Biochemist: A glutamate on a helix, ringed by antibody side chains in the starting model, marks this site on a bacterial transposase DDE domain-containing protein.

The target is: MKKTRFVSSDPELQLRGRLVRSLGALRKMLPGSFVERRRRCGRPNCRCADGQHLHSQYQLSVLAEGKLKTYNVPAAQAELVRHRVGLHRRFEKAAAMISALNLRRWLRQSKPREQ

The starting antibody Fv is: VH: EVQLLESGGGLVQPGGSLRLSCAASGLFIGFYFMTWVRQAPGKGLEWVSGISGYSGRTYYADSVKGRFTISRDNSKNTLYLQMNSLRAEDTAVYYCAKFSQYELALSYWGQGTLVTVSS VL: DIQMTQSPSSLSASVGDRVTITCRSSQGINYHLAWYQQKPEKAPQSLIYAADILKSGVPSRFSGSGSGTDFTLTISNLQPEDFATYYCQQIQSLPMTFGGGTKVEIK

The predicted pose of the binder on its target:
Amino acid sequence: MKKTRFVSSDPELQLRGRLVRSLGALRKMLPGSFVERRRRCGRPNCRCADGQHLHSQYQLSVLAEGKLKTYNVPAAQAELVRHRVGLHRRFEKAAAMISALNLRRWLRQSKPREQ
Amino acid sequence: EVQLLESGGGLVQPGGSLRLSCAASGLFIGFYFMTWVRQAPGKGLEWVSGISGYSGRTYYADSVKGRFTISRDNSKNTLYLQMNSLRAEDTAVYYCAKFSQYELALSYWGQGTLVTVSS
Amino acid sequence: DIQMTQSPSSLSASVGDRVTITCRSSQGINYHLAWYQQKPEKAPQSLIYAADILKSGVPSRFSGSGSGTDFTLTISNLQPEDFATYYCQQIQSLPMTFGGGTKVEIK
């Protein structure tokens, strides 16, 4: 049996609780840069050769071990991958907000000397 | 609003040492690939060093490898460059910059701090 | 290391002109090229990433193109605030090397 979550009356702890609960929805985040590029395919007989009917290409680039690795993303997955990269941005924001909140609370409690 | 503020530049003799600091606000540097880029007077930009987010792996241009050390203190949200065995060719304005994994570019830059290596 | 060759090293132009700056890498870098603008006594500012995507807030008169090894920055309808030095940078691998820069001067 799971314990029922205790809801604090402290607004900072309520905010922190909401931010922490939101992290579960972010678990499928992807790193990197997702881009859509509109390009000619290079074939002279293709509609795209005139520059008016360009193909969409989707790519994910991730920096790993000092080098960018680039992955082609099938068009059928493009919206999903774009969304999952967006989850990573939301994760960074949530982490920053939780950290800032905890710093404010620690400073009030401990009153450390700033150097 | 993201701000990066470099400090610690100055005049130093060849063979000397200097420690540069980059104080950040509006972002937590521990998440990001942070870099040092330098520009000698009247010259172009040169990538010097980087430190990865989370893991803290460090990278150096060959021109500074073994003499410079990049580091960070996440509790102070500050990036450092320890420069030892300084040479005249190290004279430059040193910029702190944040790499954006989303844009694949150095998206935020400080205003720079001048290091002059001269006898 | 990947070398970046930028040309011209300088150019003179008038307000309203179209200018073109080229950047060539010593090996393939896919789309992993950024462009920066630097005004005197100021830090560089990001203009374009992924070869052809404008950073938010950058005027549409700036455009980038290219992939692989050959890249171009174009400024159409040059404005007084566009007189600056421009740098390309490859992001494909460390060290993330820059081109030598192009100074755009008023004629």

Structural biologist: That is target Glu92. All structures and binding outcomes here are computed predictions, not measurements. Numbering is sequential along each chain, and residues without a VH or VL label are the target's.

Biochemist: What comes of VH F28P+Y54F+L104P?

Structural biologist: It is expected to enhance affinity and becomes the template. In CDR-H1, VH Pro28 rests on Ala96, where phenylalanine had no lasting contact. VH Phe54 loses a faint touch on Phe91, and VH Pro104 in CDR-H3 keeps the leucine's partners, Ser33 and Leu68. VL His32 loses its hydrogen bond to Ser61. The new helix contact may help, but no replacement is isolated.

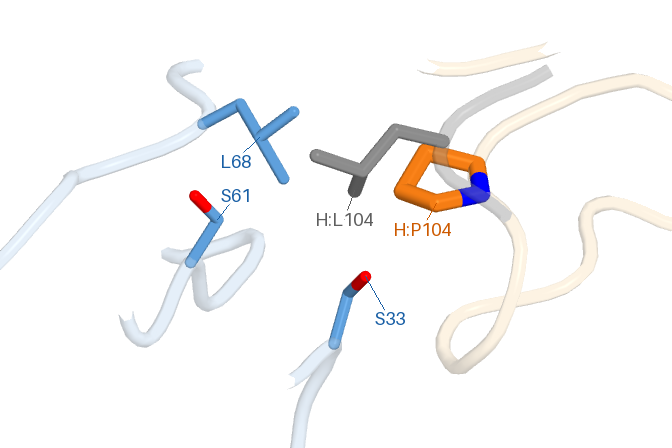
VH L104P beside Ser33, Ser61 and Leu68, with the old side chain gray, the new one orange and target residues blue. Throughout, dashed lines are the polar contacts of just the one model drawn; the discussion ignores those that don't recur across predictions.

Biochemist: And VH P104G with VL D52Y?

Structural biologist: The predicted effect is strongly negative, with no reliable placement of the antibody. In the template, VL Asp52 of CDR-L2 forms a salt bridge with Arg37. Tyrosine lacks that charge, and glycine may loosen CDR-H3, so either could be responsible.

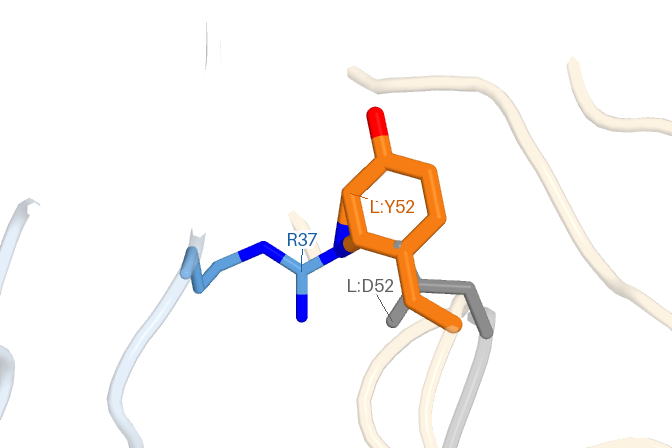
VL D52Y with target Arg37.

Biochemist: How about VH Y32Q+F99Y with VL Q92K?

Structural biologist: That is predicted to diminish binding sharply. VH Gln32 only grazes Glu92, which the tyrosine lay against, and neighbouring contacts with Ala95 and Val85 disappear. VH Tyr99 still meets Leu63. VL Lys92 in CDR-L3 keeps its hydrogen bonds to the Leu68 backbone, though its charge may sit poorly near Lys67.

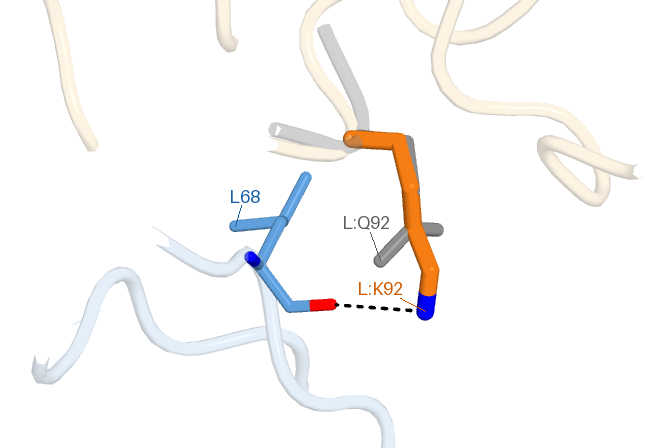
VL Q92K with target Leu68.

Biochemist: What does VH Y32H+R57K+Y102H do?

Structural biologist: It is predicted to boost binding, and this design is now the template. VH His102 gives up the tyrosine's contact with Val85 but retains hydrogen bonds to Ser33, His88 and Glu92, so a smaller polar ring seems sufficient. VH His32 stays against Glu92, while VH Lys57, like the arginine, has no stable partner. VH Glu103 gains a salt bridge to Arg89, and CDR-H1 adds packing on Phe91 and Ala95.

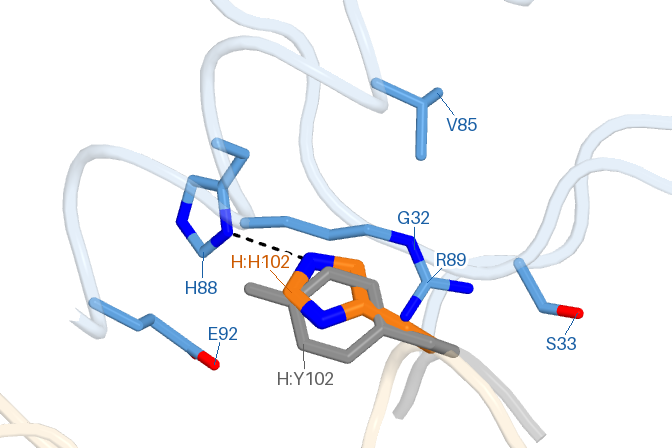
VH Y102H among target Ser33, Val85, His88, Arg89 and Glu92.

Biochemist: What about VH L27F+P104L with VL I53L+I91L?

Structural biologist: They are expected to reduce affinity. The replaced positions keep much the same contacts, including VL Leu53 on Val35 and VH Leu104 on Ser33 and Leu68. The bond from VL His32 to Ser61 returns, while the Arg89 salt bridge goes. The contacts offer no clear explanation.

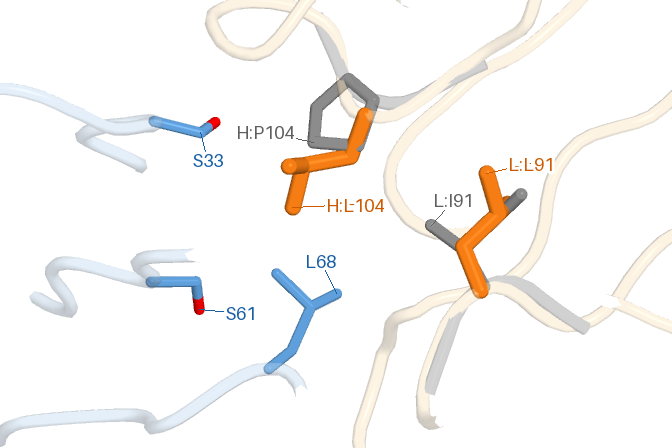
VH P104L and VL I91L with target Ser33, Ser61 and Leu68.

Biochemist: And VH L27K+H102L?

Structural biologist: Predicted binding diminishes greatly, and no trustworthy complex emerges. In the template, VH Leu27 merely brushes Ala96, whereas VH His102 hydrogen-bonds to His88 and Glu92. A leucine side chain cannot do that, which makes it my main suspect, although the lysine may contribute.

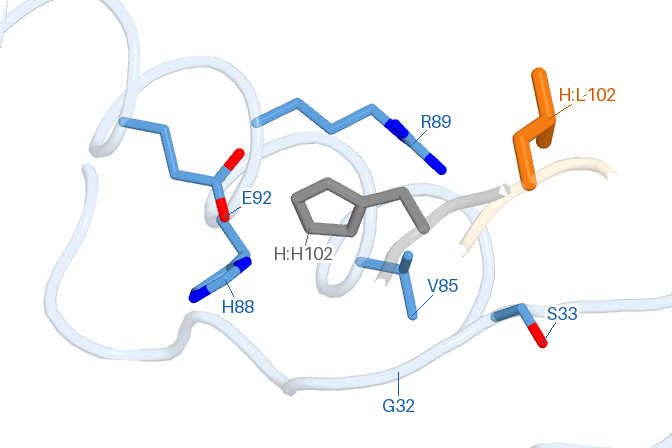
VH H102L with target Ser33, His88, Arg89 and Glu92.

Biochemist: How does VL N30L+Y31W+H32W+Q92I fare?

Structural biologist: It is expected to reduce affinity severely, and its binding geometry is uncertain. The template's CDR-L1 sets VL Tyr31 against Arg37 and VL His32 against Leu68, with a hydrogen bond from the histidine to Thr70. Adjacent tryptophans might crowd these strands, while the other replacements remove polar amides.

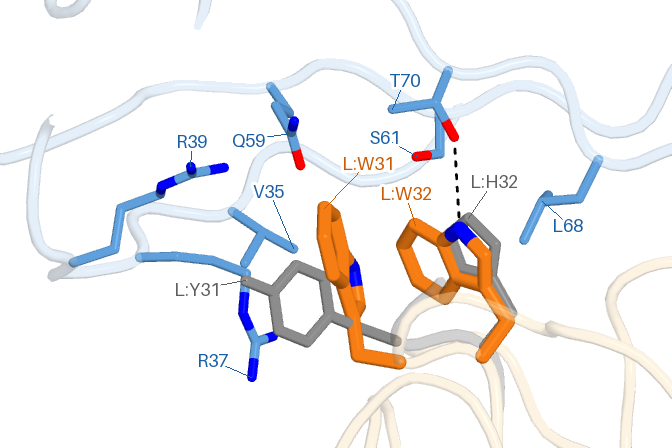
VL Y31W+H32W with target Arg37, Ser61, Leu68 and Thr70.

Biochemist: What of VH P104Y with VL Y31H+D52Q?

Structural biologist: The predicted effect is very negative, again without a dependable bound structure. Tyrosine may be too large where VH Pro104 meets Ser33 and Leu68. Both VL replacements alter partners of Arg37, and neutral glutamine cannot reproduce the salt bridge.

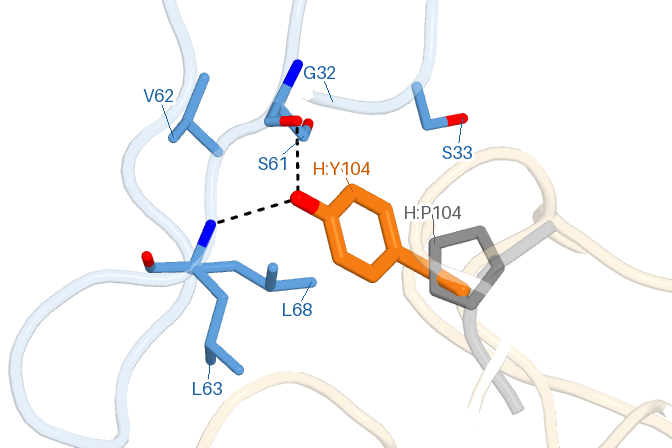
VH P104Y with target Ser33, Ser61, Leu63 and Leu68.

Biochemist: And VH F99W+Q101R+P104A with VL Y31V?

Structural biologist: This design is predicted to diminish binding. VH Arg101 turns the glutamine's hydrogen bond with Glu92 into a salt bridge but drops the bond to Gly32. VH Ala104 leaves Leu68 and hardly reaches Ser33, and the Arg89 salt bridge is lost. VH Trp99 and VL Val31 still meet Leu63 and Arg37, respectively. The losses apparently outweigh the new charge pair.

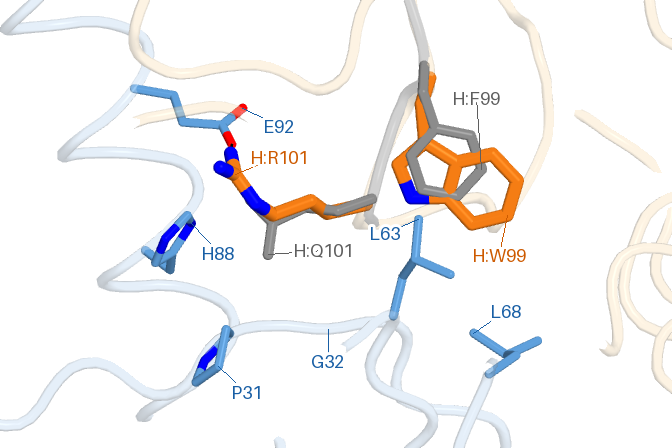
VH F99W+Q101R with target Gly32, Leu63, His88 and Glu92.

Biochemist: What happens with VH F54M+Y59N and VL Q92G?

Structural biologist: The predicted effect is negative. In CDR-H2, VH Asn59 loses the tyrosine's packing on Gly66, and VH Met54 is as unengaged as the phenylalanine. VL Gly92 keeps the main-chain bond to Leu68 but loses the one the glutamine side chain made. Either loss could matter.

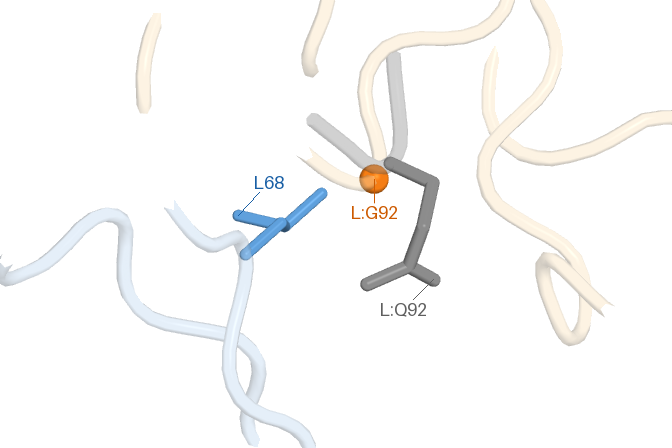
VL Q92G with target Leu68.

Biochemist: How about VH F31I with VL Q92D?

Structural biologist: The pair is expected to enhance affinity and passes into the template. VL Asp92 preserves the main-chain bond to Leu68 and adds a salt bridge to Lys67. VH Ile31 lies against Glu92 instead of Phe91 and Ala95, while VH Phe54 takes up Phe91. The benefit could come from charge pairing, repacking or both.

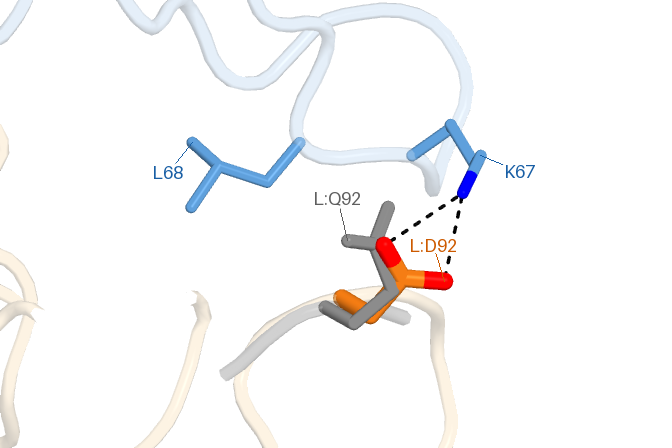
VL Q92D with target Lys67 and Leu68.

Biochemist: And VH Q101S with VL I91V+L94V?

Structural biologist: Predicted affinity is essentially unchanged, so the template stays. VH Ser101 loses hydrogen bonds to Gly32 and Glu92 but keeps the backbone pairing with Ser33. VL Val91 draws back from Leu68, VL Val94 holds Gly66 as leucine did, and the Arg89 salt bridge goes. New contacts from VH Tyr59 to Glu65 and Gly66 may compensate.

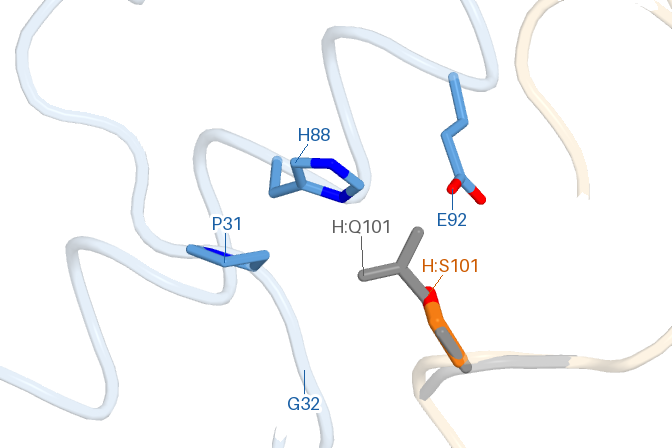
VH Q101S with target Gly32, His88 and Glu92.

Biochemist: What comes of VH P28F+Y59W with VL Y31R+L94V?

Structural biologist: They are predicted to boost binding, giving a new template. VH Phe28 covers Ala95 and Ser99, where proline covered Ala95 and Ala96. VH Trp59 spans Glu65 as well as Gly66, framework VH Lys76 reaches Trp106, and VL Val94 stays on Gly66. However, VL Arg31 loses the tyrosine's hydrogen bond to Arg39 and puts positive charge beside Arg37, and the His88 hydrogen bond and Arg89 salt bridge vanish. Broader aromatic packing plausibly outweighs these costs.

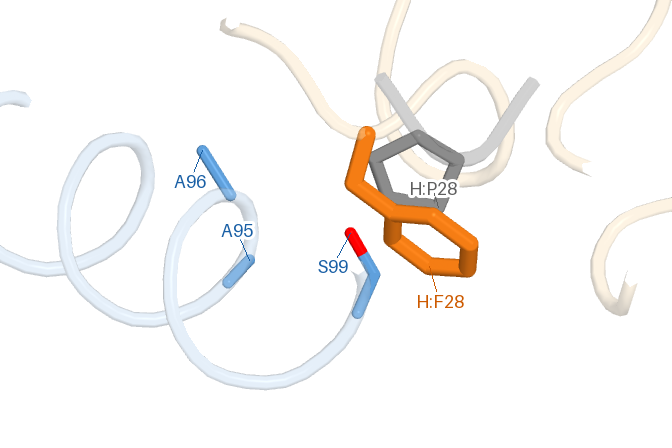
VH P28F with target Ala95, Ala96 and Ser99.

Biochemist: And VH F28Y with VL D92G+S93N?

Structural biologist: The predicted effect is about neutral, and the template is retained. VH Tyr28 covers the same helix patch, and VL Asn93 remains as peripheral as the serine. VL Gly92 keeps the backbone bond to Leu68 but loses the Lys67 salt bridge. That bridge may be dispensable, or offset as VH His102 regains its bond to His88 and VH Pro104 meets Leu68 again.

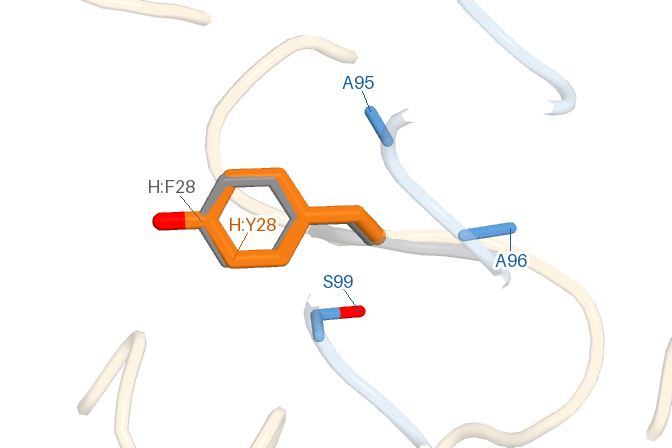
VH F28Y with target Ala95, Ala96 and Ser99.

Biochemist: Which design is best overall?

Structural biologist: The current template, which is confidently modelled and expected to enhance affinity greatly over the start. It carries VH F31I+Y32H+Y54F+R57K+Y59W+Y102H+L104P and VL Y31R+Q92D+L94V, with VH Phe28 restored.

Its sequence is: VH: EVQLLESGGGLVQPGGSLRLSCAASGLFIGIHFMTWVRQAPGKGLEWVSGISGFSGKTWYADSVKGRFTISRDNSKNTLYLQMNSLRAEDTAVYYCAKFSQHEPALSYWGQGTLVTVSS VL: DIQMTQSPSSLSASVGDRVTITCRSSQGINRHLAWYQQKPEKAPQSLIYAADILKSGVPSRFSGSGSGTDFTLTISNLQPEDFATYYCQQIDSVPMTFGGGTKVEIK

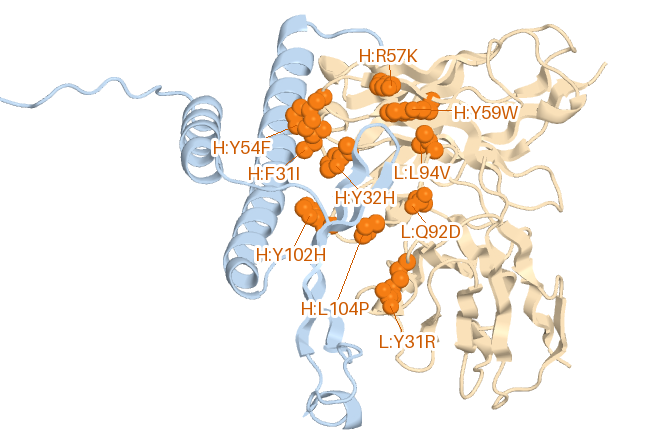
The whole final complex, target pale blue and binder pale orange, with side chains that differ from the start as orange spheres.

Biochemist: So what does this target want from a binder?

Structural biologist: Replacements always come in groups here, so individual preferences are inferences. Along the helix, the predictions favor a hydrogen-bonding ring at VH 102 facing Glu92, with hydrophobic side chains at VH 28, 31 and 54 over Phe91 and Ala95. Along the strands, they favor compact, rigid VH Pro104 by Ser33, aromatics at VH 33 and 99 on Leu63, and acidic VL Asp52 against Arg37. The Glu65–Gly66 loop suits a broad ring at VH 59.

Backbone bonds from VH 101, VL 92 and VL 94 to Ser33, Leu68 and Gly66, respectively, survive several side-chain changes, and an acid at VL 92 seems welcome but optional. Predicted binding falls in designs that put leucine at VH 102, replace VH Pro104, neutralize VL Asp52, fill CDR-L1 with tryptophans or bring lysine to VL 92, so those are the changes to avoid.